# Fitting a nanobody to a charged surface of the tail terminator

This site on the tail terminator protein offers a binder little exposed hydrocarbon. Its helices and loops mix acidic, basic and neutral polar side chains with a few aliphatic ones. A nanobody must therefore find surface to bury while compensating polar groups for the water they lose.

Target sequence: MADLLDGLARHLQDKQLVSYRTASAGGDCFLESMPQTPDEAVVLSTYDDGREPDSLLGYDEPRVQVRVRGTKDPRVSRERCKAIYAELHGLGPVTLPDGTELILSVALQNGPATIGTDENGRHEHVVNFRMEHRAVTEHRV

Starting nanobody: QVQLQESGGGLVQAGGSLRLSCAASGNIGSIYRMGWYRQAPGKEREFVAAILSSGLTLYADSVKGRFTISRDNAKNTVYLQMNSLKPEDTAVYYCASGPGPYWGQGTQVTVSS

Structure prediction before any mutation:
């Protein structure tokens, strides 16, 4: 599980949906934190919804949020978010670039959800996923 | 792998016009956005224009009203019509799919005064 977000970002880059590089290198996809620049950005993060891990079945189901910031035109962030939704919803089984064996990715919404604008009028949209993948741990007896 | 081929650059007098073309081939099934960037000598590459799969168009403030982006979906080709060209529009123009880093090889546009 260590690099699920890295694997997702690399997958989205392979699909030409994001540029997964540092902002100074011209990238627009980041992990965990929404940076001040560039204006148009995609951030992947995990979050806890209170669901217990199912280690008895040998897989984990983390929650992943894709947060898309666009311009003052809400259609920019909505359409990019919709394209990412279309790629990730129903994805699997597949081995992600980081080596994660993703069993199934399921969107928790029927598409992009608006979360308004920031102080600069840049619109943001989100889509959230439940990501089932194999739980490979070092603890084996 | 996506392959992008730019064409239509050249030398033009200030106030003139050029039309750039970018043909996309290869693994194009998920392209949601195509666009143009440019880079003048000694400067950073900058955004010029983009068109989304919905037909939504985006422009840098420096080119609004002078440049028009369009797309021919049957040919997988994007066009940039550049009117009222200025010497400061002189640059290598790059086609891009998505946000980058998938660039074409570039086409030189030179606007003489």
């Amino acid at each position: 599980m260590a690099d699920l977000l890295d694997g997702l970002a690399r997958h989205l880059q392979d699909k030409q949906l994001v540029s997964y590089r540092t902002a100074s290198a011209g990238g627009d996809c980041f992990l965990e934190s929404m940076p001040q620049t560039p204006d148009e950005a995609v951030v992947l993060s995990t979050y806890d919804d209170g669901r217990e891990p199912d280690s008895l079945l040998g897989y984990d189901e983390p929650r992943v949020q894709v947060r898309v910031r666009g311009t003052k035109d809400p259609r920019v962030s909505r359409e990019r978010c919709k394209a990412i939704y279309a790629e990730l919803h129903g994805l699997g089984p597949v081995t992600l670039p980081d080596g994660t064996e993703l069993i199934l990715s399921v969107a928790l919404q029927n598409g992009p959800a608006t979360i308004g604008t920031d102080e600069n009028g840049r619109h943001e949209h989100v889509v959230n996923f439940r990501m089932e993948h194999r739980a490979v741990t070092e603890h084996r007896v | 792998q996506v392959q992008l081929q730019e064409s239509g650059g050249g030398l033009v007098q200030a106030g003139g016009s050029l039309r750039l073309s970018c043909a996309a081939s290869g693994n194009i099934g998920s392209i949601y956005r195509m666009g143009w960037y440019r880079q003048a000598p000694g400067k950073e590459r900058e955004f010029v224009a983009a068109i989304l799969s919905s037909g939504l168009t985006l422009y840098a403030d420096s080119v609004k009203g002078r440049f028009t982006i369009s797309r021919d979906n049957a040919k997988n080709t994007v066009y940039l019509q550049m009117n009222s060209l200025k010497p400061e529009d002189t640059a290598v123009y790059y086609c891009a799919s998505g946000p980058g880093p998938y660039w074409g090889q570039g086409t030189q546009v030179t606007v003489s005064s």

Residues are numbered sequentially along each chain, without an antibody numbering scheme. All structures are predicted, and the effect of each replacement is inferred from a computed assessment of the interface rather than measured.

At the start, the binder's CDR1 spans target residues K15, L17, E40, R80 and A83. CDR2 lies along the helix bearing R75, V76 and E79, and CDR3 meets the region around Q16 and S19. Each design is made from, and compared with, the best so far, called the reference.

## 1. L52Y

L52Y, in CDR2, is predicted to boost binding greatly. Both leucine and tyrosine rest against target E79, but the ring plausibly covers the glutamate's methylene groups better. Binder L56 also gains contact with E79, while L58, P99 and Y102 lose their respective contacts with target V76, D28 and the Q13 backbone. Y52 is carried forward.

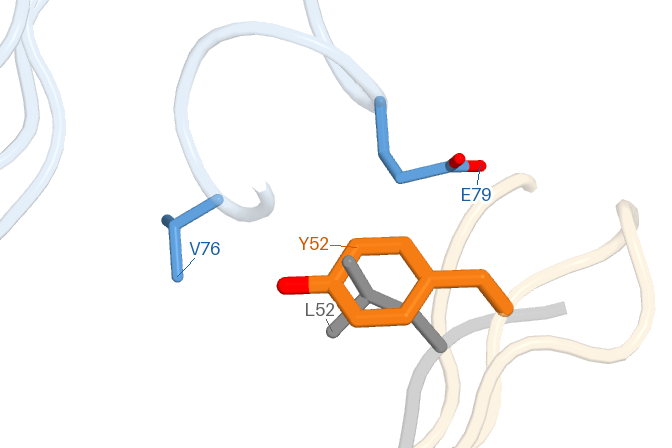
L52Y beside target V76 and E79, with the old side chain gray, the new one orange and target residues blue. In every panel, a dashed line is a polar contact in that particular model; the discussion ignores those that don't recur across predictions.

## 2. L58Q

With L58Q in CDR2, predicted affinity decreases. The reference leucine lies against target R75, whereas glutamine touches V76 and hydrogen-bonds to D73. The new bond may not repay the cost of desolvating an amide and giving up nonpolar contact with the arginine.

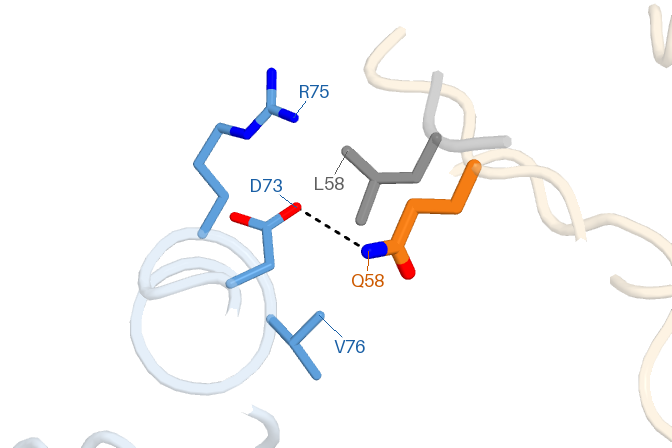
L58Q with target D73, R75 and V76.

## 3. R33E

The CDR1 charge reversal R33E ranks worse. Arginine forms a salt bridge with target E40, which glutamate would be expected to repel. The binder adopts another pose, in which E33 meets target R21 and hydrogen-bonds to T22 and the A23 backbone. These contacts apparently do not make up for the original arrangement.

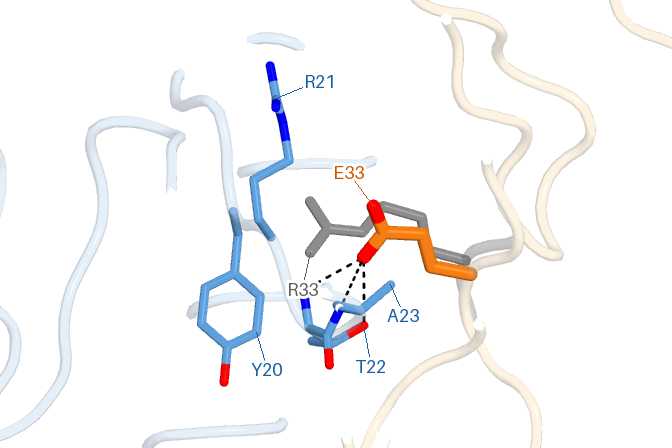
R33E with target Y20, R21, T22 and A23, the old binder superimposed on the new pose.

## 4. Y52T

Y52T comes out far behind in the prediction. The ring that covers target E79 is gone, and the binder can no longer be placed reliably. The order of tyrosine, then leucine, then probably threonine suggests that this position benefits from reach and a broad surface.

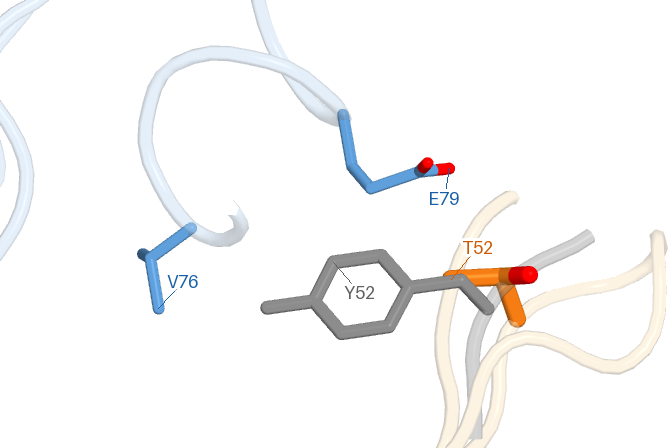
Y52T superimposed on the reference pose, with target V76 and E79.

## 5. Y32A

Y32A, in CDR1, is predicted to diminish binding sharply. The tyrosine nestles against target L17, R80 and A83, linking a loop to a helix across a comparatively nonpolar patch. Alanine presumably leaves this space unfilled, and no dependable binding orientation emerges.

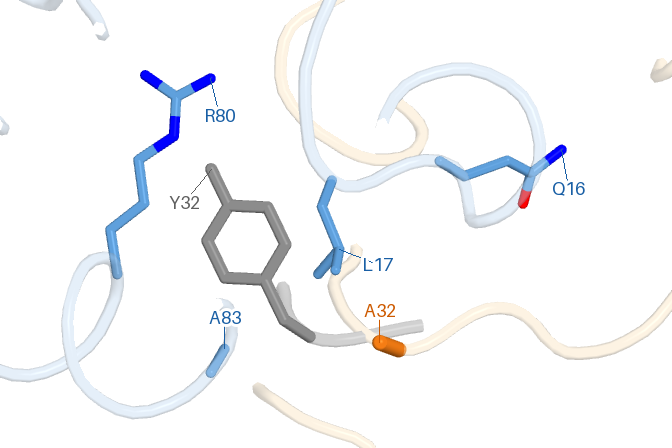
Y32A with target Q16, L17, R80 and A83.

## 6. P99I

The CDR3 replacement P99I is inferior by the score. Proline lies along target Q16, L17 and V18, while isoleucine contacts D28 instead. A carboxylate is a poor partner for hydrocarbon, and losing proline's backbone constraint may also loosen the loop.

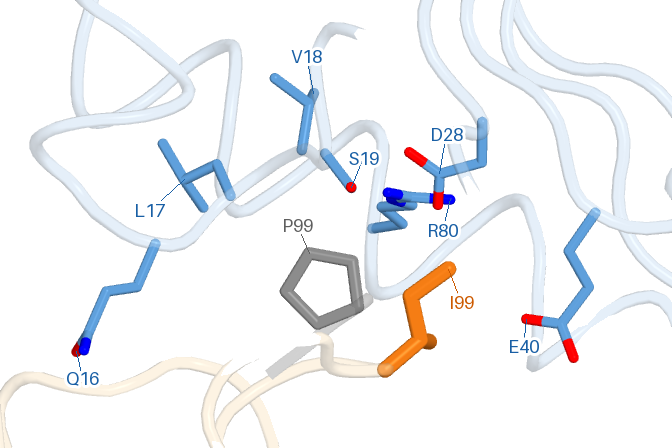
P99I with target Q16, L17, V18, S19, D28, E40 and R80.

## 7. Y32K

Predicted affinity decreases steeply with Y32K. The pose changes, and lysine finds no stable partner to replace the tyrosine's contacts with target L17, R80 and A83. It lacks a flat ring, and its positive charge is probably an added liability near R80.

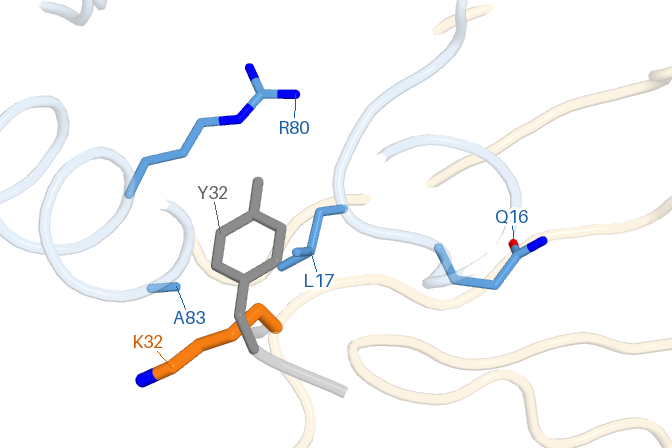
Y32K with target Q16, L17, R80 and A83.

## 8. S54G

S54G, in CDR2, comes out behind in the prediction. The serine hydrogen-bonds to target E79, which glycine only grazes. A hydroxyl is a good donor to a carboxylate, so its removal is the likely cause, although added flexibility could contribute.

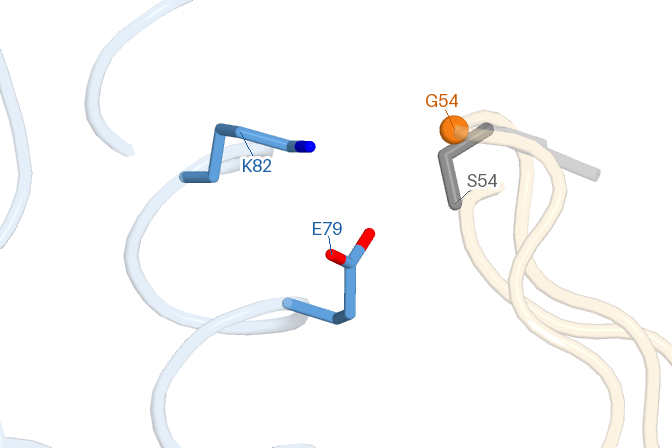
S54G with target E79 and K82.

## 9. Y32I

Y32I ranks far worse. Isoleucine is nonpolar and might seem suited to the tyrosine's place among target L17, R80 and A83, yet the binder's position becomes uncertain. Hydrophobicity alone appears insufficient, perhaps because a short, branched chain cannot match the ring's shape.

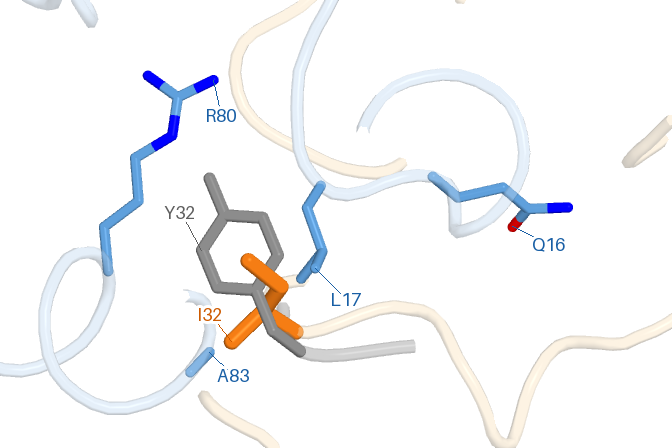
Y32I with target Q16, L17, R80 and A83.

## 10. L58H

By the score, L58H is markedly inferior. Contact with target R75 disappears, and histidine merely brushes D73. Together with the glutamine result, this suggests that an aliphatic side chain serves better here than a polar one, though the contacts do not explain the size of the loss.

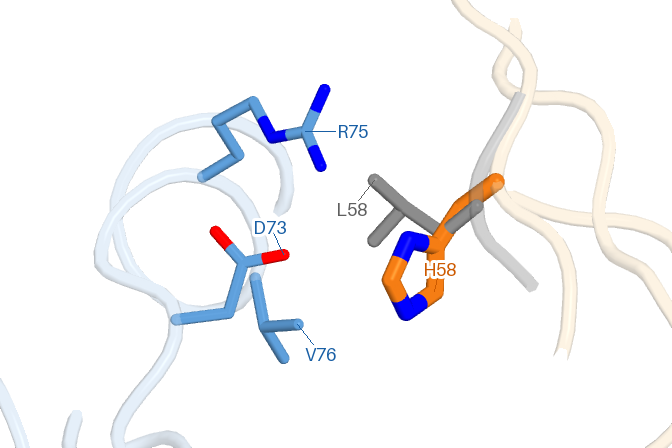
L58H with target D73, R75 and V76.

## 11. Y32Q

Y32Q is predicted to diminish binding greatly, and it yields no trustworthy pose. Glutamine can form hydrogen bonds but offers little nonpolar surface to target L17, R80 and A83. Small, cationic, aliphatic and amide side chains all fall well short of tyrosine, pointing to a need for its aromatic ring.

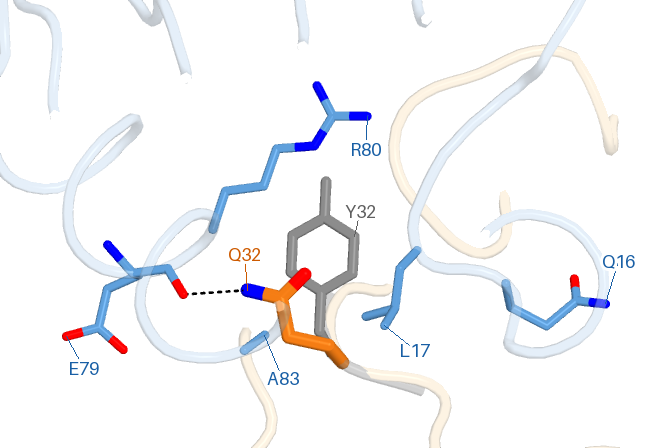
Y32Q with target Q16, L17, E79, R80 and A83.

## 12. I31S

The CDR1 replacement I31S ranks worse. Isoleucine makes only glancing contact with target Q16, and serine makes no persistent contact with the target. So small a difference hardly explains the result; the larger side chain may help to shape CDR1.

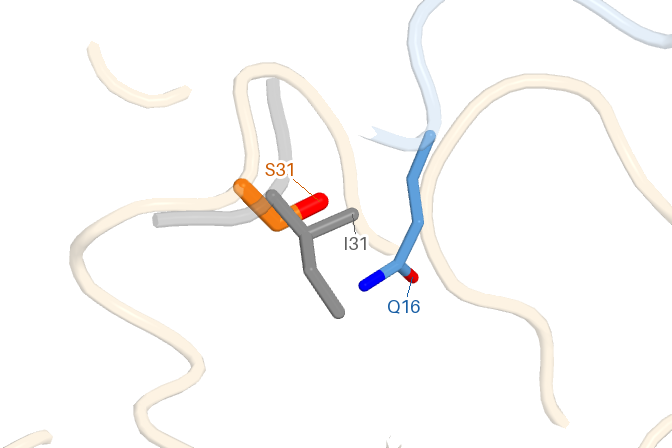
I31S with target Q16.

## 13. S54E

With S54E, predicted affinity decreases substantially. The serine's hydrogen bond to target E79 gives way to a close approach of negative charges. Glutamate does form a salt bridge with target K82, but repulsion and added bulk seem to outweigh it.

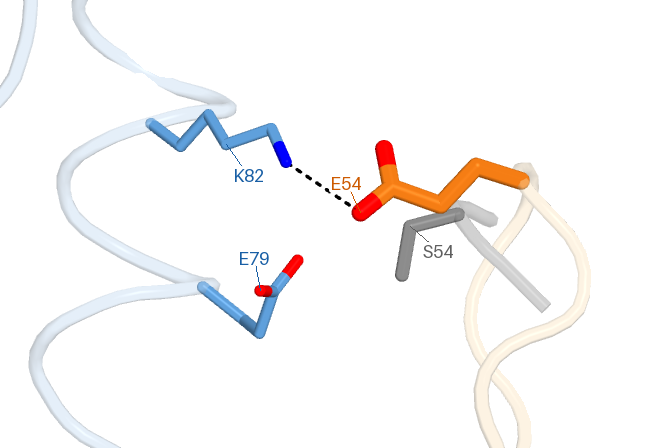
S54E with target E79 and K82.

## 14. R33I

R33I comes out far behind in the prediction. The salt bridge to target E40 is lost, isoleucine finds no lasting partner, and the pose shifts. Since both acidic and nonpolar replacements move the binder, the arginine's ion pair probably helps to set its orientation.

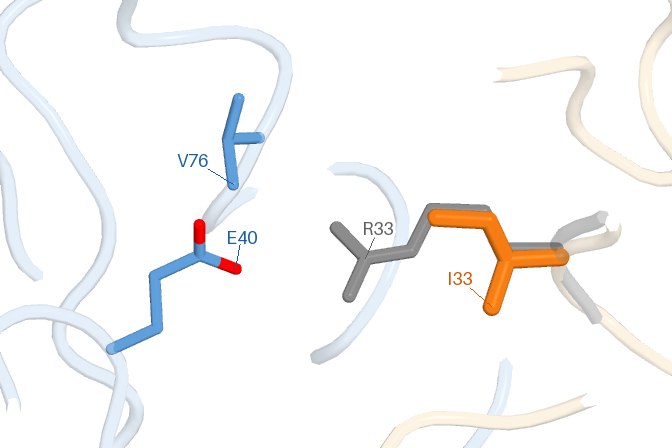
R33I with target E40 and V76.

## 15. G100N

Predicted affinity increases greatly with G100N, in CDR3. Glycine only skims target S19. Asparagine rests against D28 and hydrogen-bonds to it, and backbone hydrogen bonds now link this position to target S19 and R21.

Its neighbors adjust as well. Binder P101 gains a backbone hydrogen bond to target R21, and binder P99 leaves target L17 and V18 for E40 and R80. The gain probably reflects both an amide well matched to aspartate and a reseating of the loop. The design bearing L52Y/G100N becomes the reference.

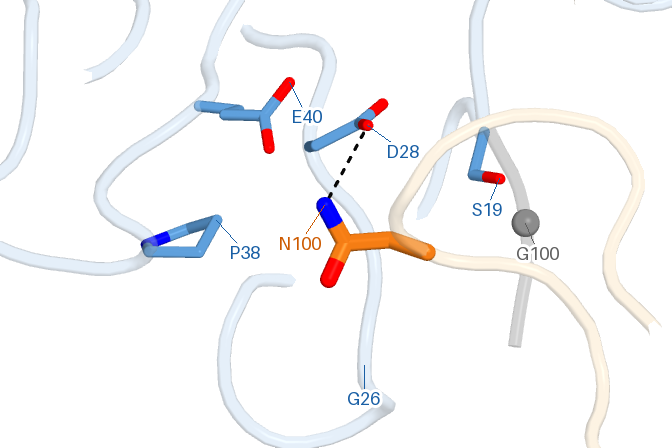
G100N with target S19, G26, D28, P38 and E40.

## 16. Y102E

Y102E, in CDR3, ranks about level with the reference. Tyrosine leans on target R21, whereas glutamate scarcely reaches it and forms no salt bridge despite the opposite charge. Either the ring contributes little or loose electrostatic attraction offsets its loss. The reference keeps Y102.

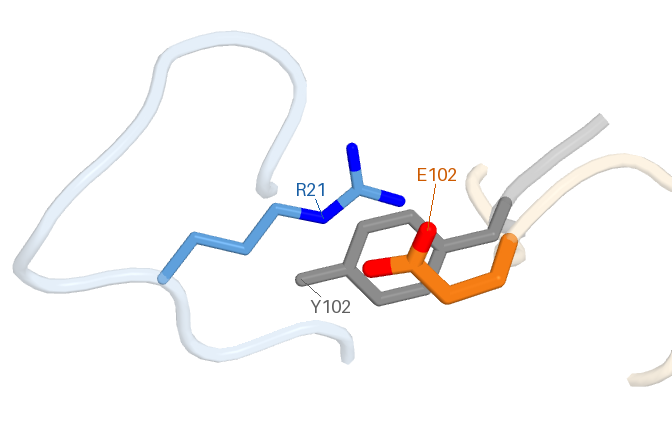
Y102E with target R21.

## 17. S54N

S54N is far inferior by the score. Asparagine could in principle donate a hydrogen bond to target E79 as serine does, but the complex cannot be modelled with confidence. Taken with glycine and glutamate, this suggests a need for a donor that is also compact.

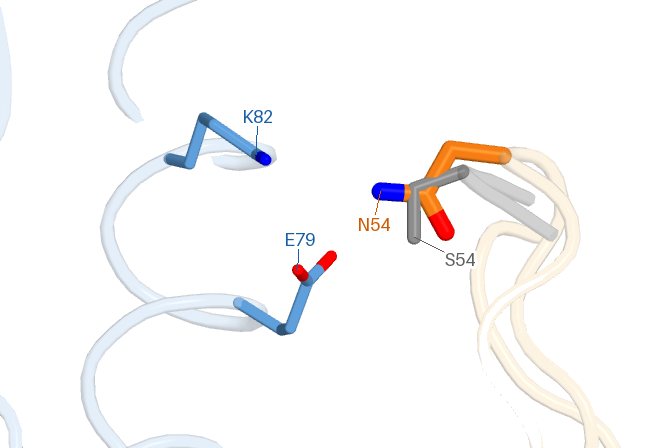
S54N superimposed on the reference pose, with target E79 and K82.

## 18. I31S

Made on the reference containing N100, I31S ranks far worse. Here isoleucine sits against target Q16, which serine only grazes. CDR3 changes too: binder N100 loses its backbone hydrogen bonds to target S19 and R21, and binder P99 slips from target E40 back to Q16, L17 and V18. I31 may thus support the new seating of CDR3, which would explain why the same replacement costs more than before.

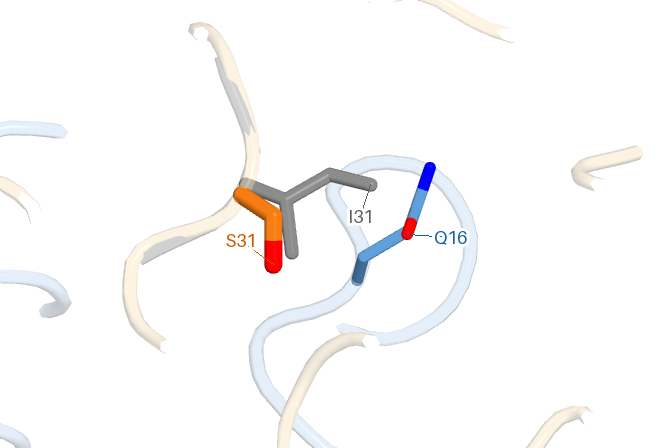
I31S with target Q16.

## What this target wants from a binder

The best design overall is L52Y/G100N, which ranks far better than the start and has a confidently predicted interface.

Final nanobody: QVQLQESGGGLVQAGGSLRLSCAASGNIGSIYRMGWYRQAPGKEREFVAAIYSSGLTLYADSVKGRFTISRDNAKNTVYLQMNSLKPEDTAVYYCASGPNPYWGQGTQVTVSS

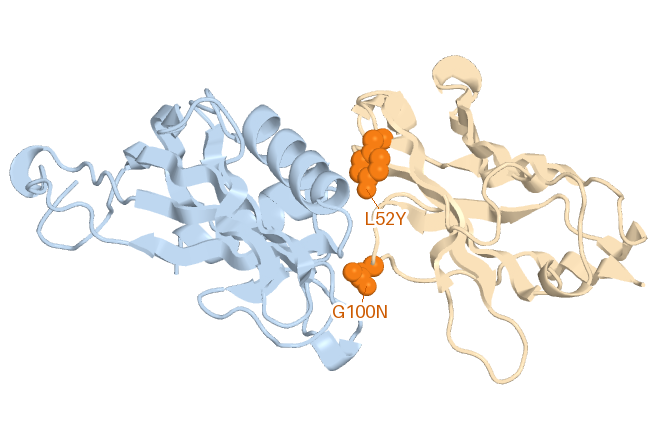
The final complex, with the target pale blue, the binder pale orange and the side chains introduced by L52Y/G100N as orange spheres.

In CDR1, the predictions favor tyrosine at position 32, lying against target L17, R80 and A83 and hydrogen-bonding to R80. They also favor arginine at 33 to pair with target E40, and isoleucine at 31 beside target Q16.

In CDR2, they favor surrounding target E79 with a broad ring at 52 and a small hydroxyl at 54. Leucine is preferred to the polar residues tried at 58, although it is not among the final contacts. In CDR3, they favor proline at 99 and asparagine at 100, the latter engaging target S19, R21 and D28. Position 102 tolerates glutamate.

The predictions argue against removing the rings at 32 and 52, shrinking 31 to serine, enlarging 54, or placing an acid beside target E40 or E79. On this polar surface, a new hydrogen bond or salt bridge appears to be a poor trade when it displaces a side chain that already fits.